Variants of a nanobody against a MULE transposase domain-containing protein

The target was a MULE transposase domain-containing protein from Plectus sambesii.

Target sequence: MNFLLHNSGVDDENRVLMFGTTNSVASLSRSAKIHADGTFRITPAPFKQFYVLHYEENNKLYPGVFVLLPGKTKRLYDKMLQTLQTFCRYEVMSVVTDFEFQAIQSFGDVFGVPVEGCYFHFAQAIMKNA

Starting nanobody, numbered sequentially along the chain: QVQLQESGGGLVQAGGSLRLSCAASGSTSSILIMGWYRQAPGKEREFVAAIIDDGITWYADSVKGRFTISRDNAKNTVYLQMNSLKPEDTAVYYCAVWLSYDYDRLYWGQGTQVTVSS

Modelled complex:
């Protein structure tokens, strides 16, 4: 089975790539709580960040989908989430994400659920980039 | 280009352990994701595990809890620790990478045989 789930296309100036397994996406879609964060590594052009959505199972977090994004705009987060909705219907009731306004707004708008920013991930990002 | 060299395969009794290694060389700064696939006789190649450079990992359900993927970024080497091996784990195991400039294709190693006897 292919680990590359989605490629929006080489001609898409807002190109998005998604990686995962059929089972991890299904688990993500059934999770009542989704945890999402960006990684802080150097990302090769044209992408600007690696973004991971985790599902929760038995009080543990597992990676569901790994996403390459060319930026951190609300439009790009909306595109990511809308694309994920084409795969499955999501049962999510709340989201925990990085303390980043555009991501918080996008999860709230697209899923229509409460969203919490995680200050620890924000502080960790500052320390890694210092 | 990137070259991949697998090692560590072999014959092992059910319940035993093996550790696979795959060293990447060449244009390694372009490696985005490293992982493992396997192909049993008469079956399609299937995903086993993947890792990005700071330890976020994915596993196929059939290997969760038994296999552990890890990565040494300084050596551009990925490892697969396989514990509690079962006869159904018998396959050729392929190292695989996704490159930053060619995200649509996997680049494969030559494979290493793992045989688990009952």
């Amino acid at each position: 089975m292919n680990f590359l789930l989605h490629n929006s296309g080489v001609d898409d100036e807002n190109r998005v790539l998604m990686f995962g397994t059929t089972n991890s996406v299904a688990s993500l879609s059934r999770s009542a709580k989704i945890h999402a964060d960006g990684t802080f590594r150097i990302t090769p052009a044209p992408f600007k960040q690696f973004y991971v959505l985790h599902y929760e199972e038995n009080n543990k977090l597992y990676p569901g989908v790994f996403v390459l994004l060319p930026g951190k705009t609300k439009r790009l987060y909306d595109k990511m989430l809308q694309t994920l909705q084409t795969f499955c219907r999501y049962e999510v009731m709340s989201v925990v994400t990085d303390f980043e306004f555009q991501a918080i707004q996008s999860f709230g708008d697209v899923f229509g659920v409460p969203v919490e920013g995680c200050y620890f991930h924000f502080a960790q990002a500052i320390m890694k980039n210092a | 280009q990137v070259q991949l060299q697998e090692s560590g395969g072999g014959l092992v009794q059910a319940g035993g352990s093996l550790r696979l290694s795959c060293a990447a060389s060449g244009s390694t700064s372009s490696i985005l994701i490293m992982g493992w696939y396997r192909q049993a006789p008469g079956k399609e190649r299937e995903f086993v595990a993947a890792i990005i450079d700071d330890g976020i990992t994915w596993y196929a359900d059939s290997v969760k809890g038994r296999f552990t993927i890890s990565r040494d970024n300084a050596k551009n080497t990925v490892y697969l620790q396989m514990n509690s091996l079962k006869p159904e784990d018998t396959a050729v195991y392929y190292c695989a990478v996704w490159l930053s400039y060619d995200y649509d294709r996997l680049y494969w190693g030559q494979g290493t045989q793992v045989t688990v006897s009952s």

Nothing was measured in a laboratory: all structures were computed, and each effect was judged from the predicted interface.

Trial 1. D104S moved predicted binding downward. In the parent, D104 of CDR3 formed a hydrogen bond with target N7 and a salt bridge with target R15. The variant had no reliable pose, but the short, neutral serine was presumably less able to engage this polar pair. D104 was retained.

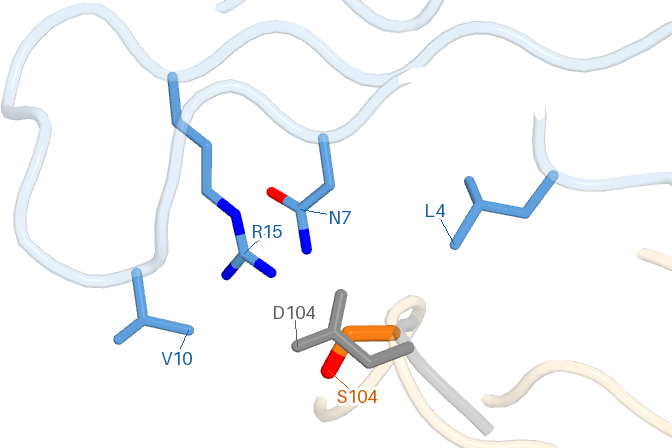
D104S near target N7 and R15, with the old side chain in gray, the new one in orange and target residues in blue. In every panel, a dashed line is a polar contact in that particular model; the text counts only contacts that most of the models share.

Trial 2. Swapped into the parent, L32F+S100I impaired predicted binding. L32 in CDR1 had rested against target F50 and L68, and S100 in CDR3 against target P44. Either bulkier replacement may have crowded the interface, although the variant could not be placed with confidence. Neither was kept.

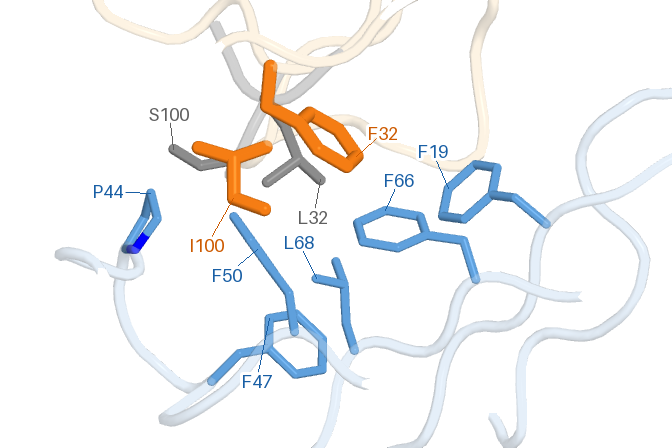
L32F+S100I near target P44, F47, F50 and L68.

Trial 3. The binder was altered by D54G+Y103P, and its modelled grip tightened. In CDR2, G54 gave up most of the aspartate's contact with target R41. In CDR3, P103 lay against target R15 and L17, whereas tyrosine had met L17 and F47. Binder S100 gained a hydrogen bond to the target A45 backbone, while binder W58 and K64 lost theirs to the target P63 backbone and Y55, respectively. Proline may have helped shape CDR3, but neither mutation was tested alone. This variant became the parent.

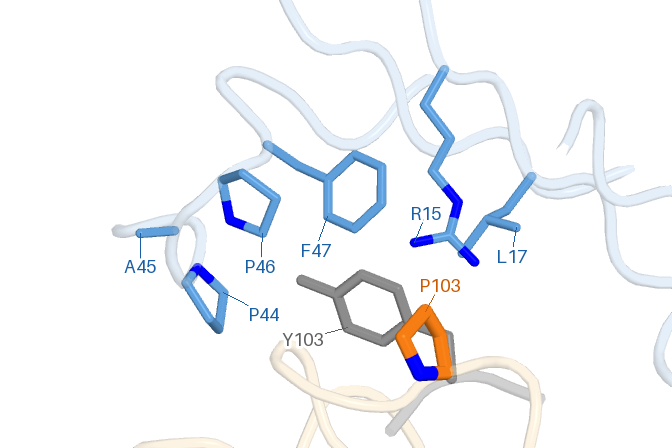
Y103P near target R15, L17, A45 and F47.

Trial 4. Here I33Y+D104K was examined, and predicted binding was greatly diminished, with no dependable pose. I33 in CDR1 had contacted target F3, F19 and F66, where a larger, more polar tyrosine might fit poorly. Lysine would also turn the attraction between binder D104 and target R15 into repulsion. The pair was discarded.

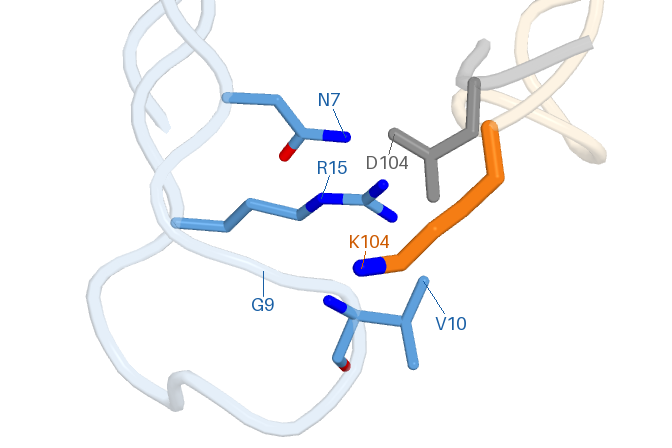
D104K laid onto the parent's pose, near target N7, V10 and R15.

Trial 5. With W98F+D104N, the direction of predicted binding was sharply downward. In the parent's CDR3, W98 covered target F3 and F19, and D104 engaged target N7 and R15. The variant's placement was uncertain; the smaller ring, the lost charge or both could have been responsible. The parent was unchanged.

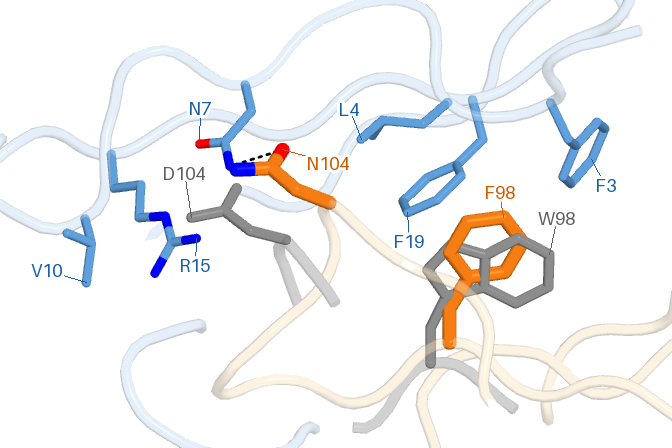
W98F+D104N near target F3, N7, R15 and F19.

Trial 6. Introduced into the parent, D53Y weakened predicted binding. D53 in CDR2 had only grazed target R41, whereas tyrosine reached target I42 and F50. However, binder Y37 and W58 lost hydrogen bonds to the target backbone at F3 and G64, respectively, suggesting that accommodating the ring disturbed other contacts. The mutation was dropped.

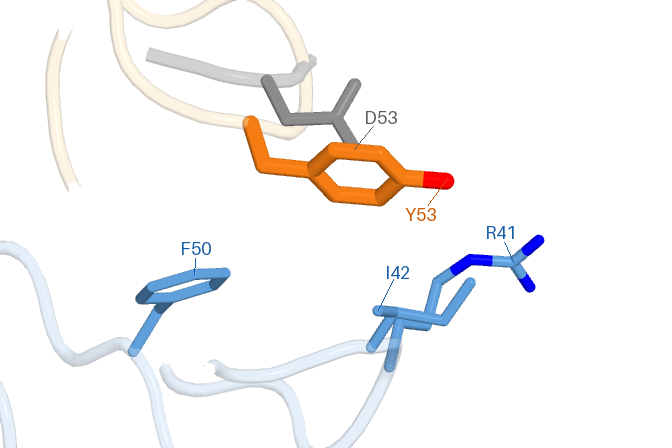
D53Y near target R41, I42 and F50.

Trial 7. The binder received W58K+S100D, and its modelled grip loosened greatly, leaving no trustworthy pose. W58 in CDR2 had lain against target F3, P63 and F66 and hydrogen-bonded to the G64 backbone. Binder S100 had contacted target P44 and the A45 backbone. Charges were probably costly beside these largely nonpolar surfaces. Neither mutation was retained.

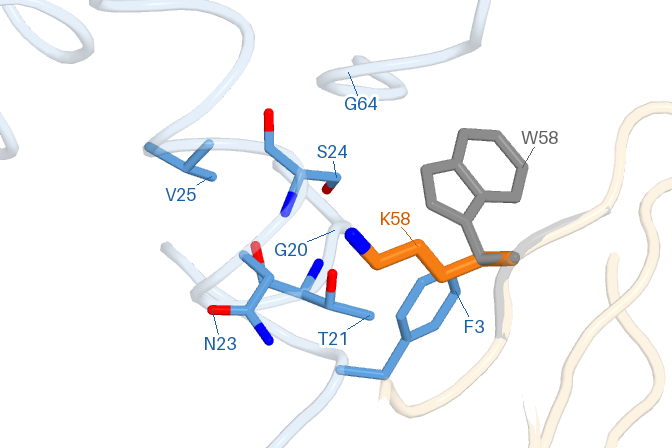
W58K laid onto the parent's pose, near target F3, G20, S24 and G64.

Trial 8. When T57A was examined, predicted binding was enhanced. This CDR2 position made only marginal contact with target P63 before and after, so direct packing did not explain the gain. Neighbouring W58 recovered its hydrogen bond to the target P63 backbone, while binder P103 lost contact with target R15. Removing the branched threonine may have let CDR2 settle differently. T57A was carried forward.

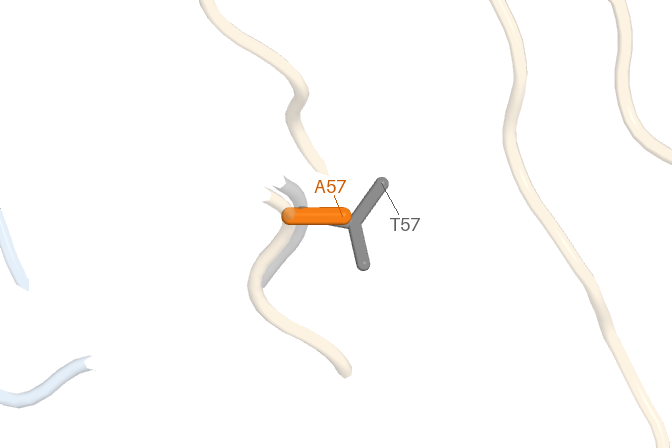
T57A, with no target residue close enough to be drawn.

Trial 9. I52T+I56Y sent predicted binding steeply downward and changed the pose. In the parent's CDR2, I52 met target F66, and I56 met target V52 and P63. In the variant, T52 contacted target F19, while Y56 lay against target L4 and L17 and hydrogen-bonded to N7 and R15. One or both isoleucines probably helped hold the loop on its original hydrophobic patch, and both were retained.

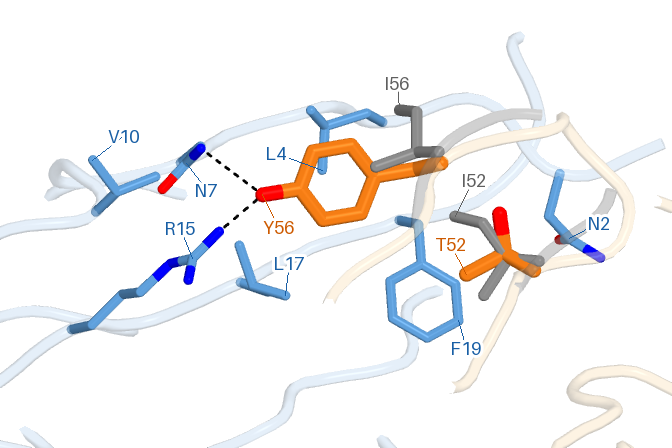
I52T+I56Y near target L4, N7, R15, L17 and F19, with the parent laid onto the new pose.

Trial 10. Swapped into the parent, D53H+W58M boosted predicted binding. H53 packed against target R41, replacing the salt bridge that D53 made in this parent. M58 gave up tryptophan's hydrogen bonds to the target backbone, but kept contact with F3, P63 and F66 and also packed against G20, G64 and V65. Binder I33 shifted from target F66 to F50, while binder I52 and I56 gained target F50 and F66, respectively. Flexible methionine may have followed this surface more closely, though its contribution was not isolated. Both mutations entered the parent.

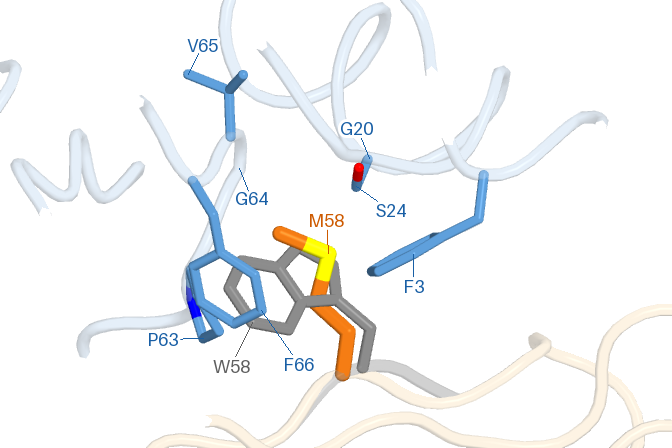
W58M near target F3, G20, P63, G64, V65 and F66.

Trial 11. The binder was altered by S100D+P103T, and its modelled hold became much looser. D100 formed a salt bridge with target K48 in place of serine's contacts with the target A45 backbone and F47. T103 still met target L17 and added a hydrogen bond to R15, while binder L32 lost target P44. The new polar pairs apparently did not repay the lost contacts or proline's rigidity. The variant was set aside.

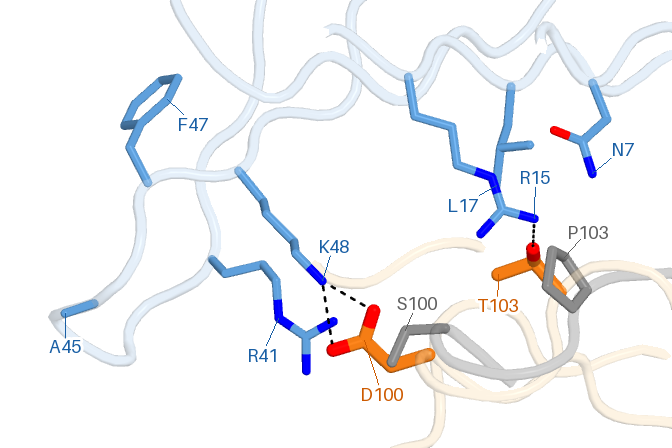
S100D+P103T near target R15, L17, A45, F47 and K48.

Trial 12. Here S100Y was tested, and predicted binding was reduced. Tyrosine leaned on target P44 but lacked serine's hydrogen bond to the target A45 backbone and its contact with F47. Although binder D104 gained contact with target L4, the small serine seemed better suited to this target loop and was kept.

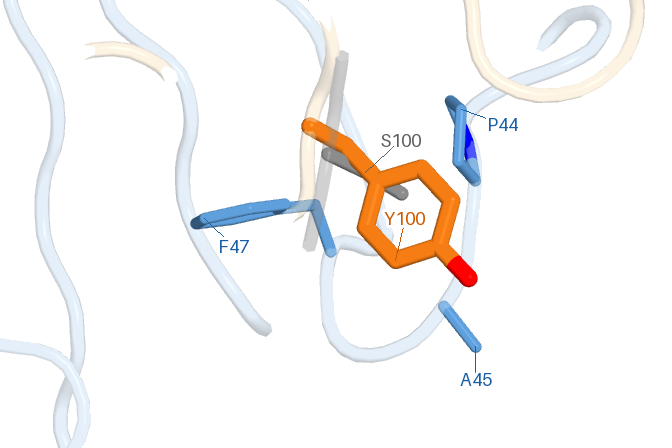
S100Y near target P44, A45 and F47.

Trial 13. For S29K+A57F, the direction of predicted binding was downward. Position 29 in CDR1 only brushed target P44 with either side chain. F57 reached target N129, whereas alanine had just skirted P63 and F66, and binder M58 gained target S24. These added contacts did not explain the decline. Neither mutation was adopted.

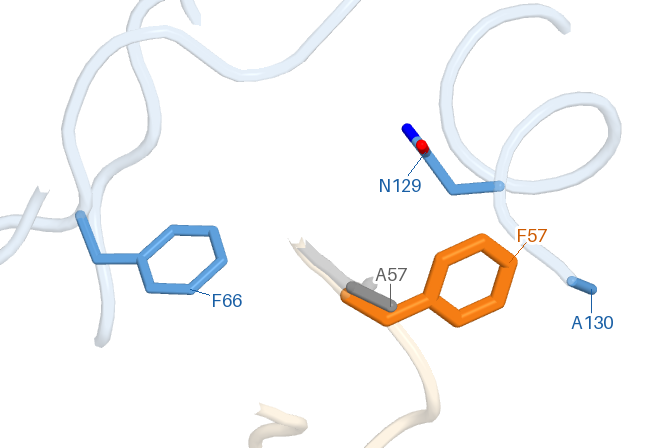
A57F near target F66, N129 and A130.

Trial 14. Placed in the parent, I33M+I52F severely impaired predicted binding. M33 kept target F3 and F19 but exchanged F50 for F66, while F52 kept target F50 and lost F66. Binder I56 and S100 gained target F50 and P44, respectively. Both replacements were hydrophobic, suggesting that side-chain shape also mattered on this aromatic surface. The isoleucines stayed.

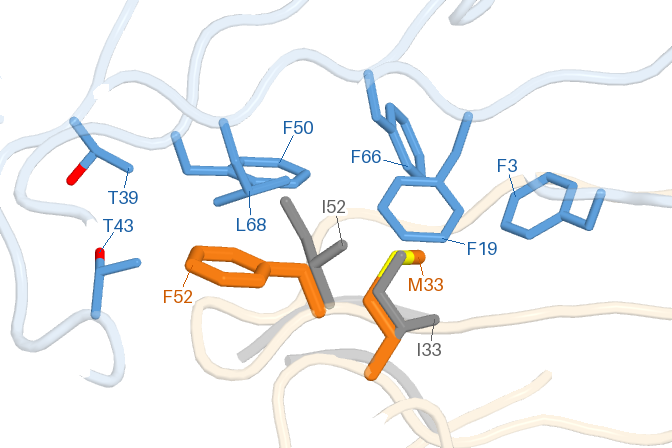
I33M+I52F near target F3, F19, F50 and F66.

Trial 15. The binder was given M58K+W98L, and its modelled grip slackened greatly, with no reliable pose. M58 had covered target F3, G20 and P63 through F66, and W98 had covered target F3 and F19. Burying a charge, shrinking the aromatic contact or both could have undermined packing around target F3. The parent was retained.

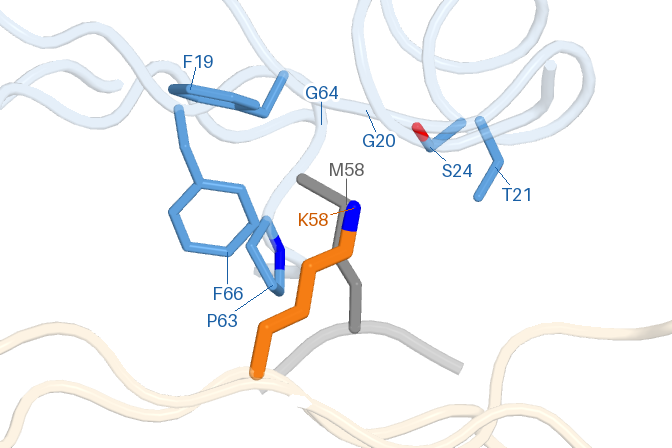
M58K near target G20, P63, G64 and F66.

Trial 16. When A57L+W98Y was examined, predicted binding was strongly diminished. L57 scarcely reached target P63, and Y98 kept target F19 but traded F3 for L4. Elsewhere, binder I33, M58 and K64 lost contacts with target F50, G64 and Y55, respectively. Gains, including a salt bridge from binder D104 to target R15, apparently did not compensate. Reduced coverage of target F3 was a plausible but unisolated cause. Both mutations were dropped.

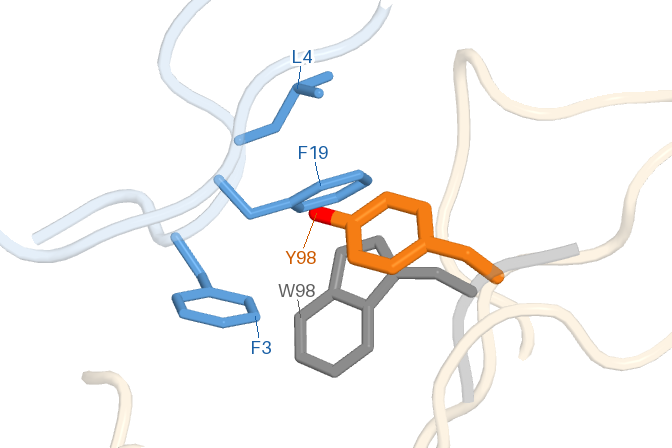
W98Y near target F3, L4 and F19.

Trial 17. S29Y+D104Y moved predicted binding sharply downward. Y29 made no stable contact, whereas serine had grazed target P44. Y104 lay against target L4 and N7 but lacked aspartate's hydrogen bond to N7. Together with trial 1, this suggested a preference for aspartate, though Y29 may have contributed. The parent stood.

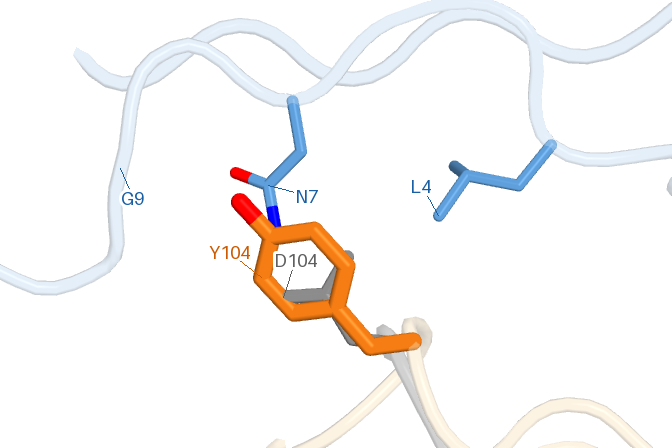
D104Y near target L4, N7 and G9.

The best design was that of trial 10, which carried D53H+D54G+T57A+W58M+Y103P and was predicted to bind far better than the starting nanobody.

Final sequence: QVQLQESGGGLVQAGGSLRLSCAASGSTSSILIMGWYRQAPGKEREFVAAIIHGGIAMYADSVKGRFTISRDNAKNTVYLQMNSLKPEDTAVYYCAVWLSYDPDRLYWGQGTQVTVSS

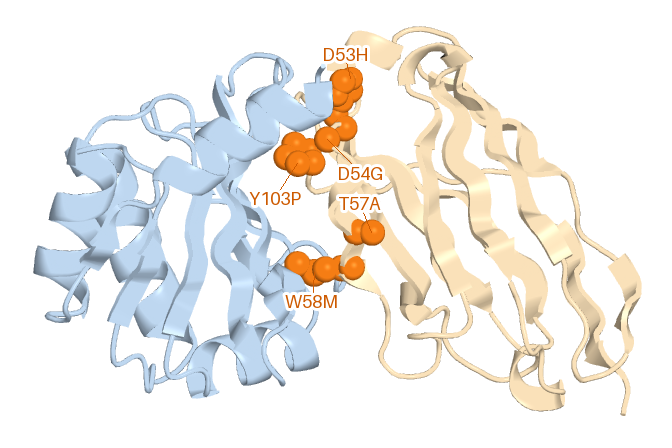
The final complex, with the target in pale blue, the binder in pale orange and side chains that differ from the start as orange spheres.

Overall, the predictions favored close hydrophobic coverage of target F3, F19, F50, P63 and F66. The binder supplied isoleucines at 33, 52 and 56, a flexible methionine at 58 and a broad aromatic ring at W98, supported by its L32, F47 and A50. In CDR3, the predictions favored a small hydrogen-bonding serine at 100 for the target A45 backbone and aspartate at 104 for target N7. Framework Y37, D61 and K64 added hydrogen bonds but were never varied. Alanine was preferred to threonine at binder position 57, whereas H53, G54, M58 and P103 were favored only as members of pairs.

The predictions disfavored tyrosine at binder positions 53 and 100 and serine at 104, each tested alone. Paired mutations also argued, less directly, against lysine at 58, smaller residues at 98, other replacements of S100 or D104, and changes to the interface isoleucines. Extra contacts did not reliably improve predicted binding, particularly when they displaced existing packing or hydrogen bonds.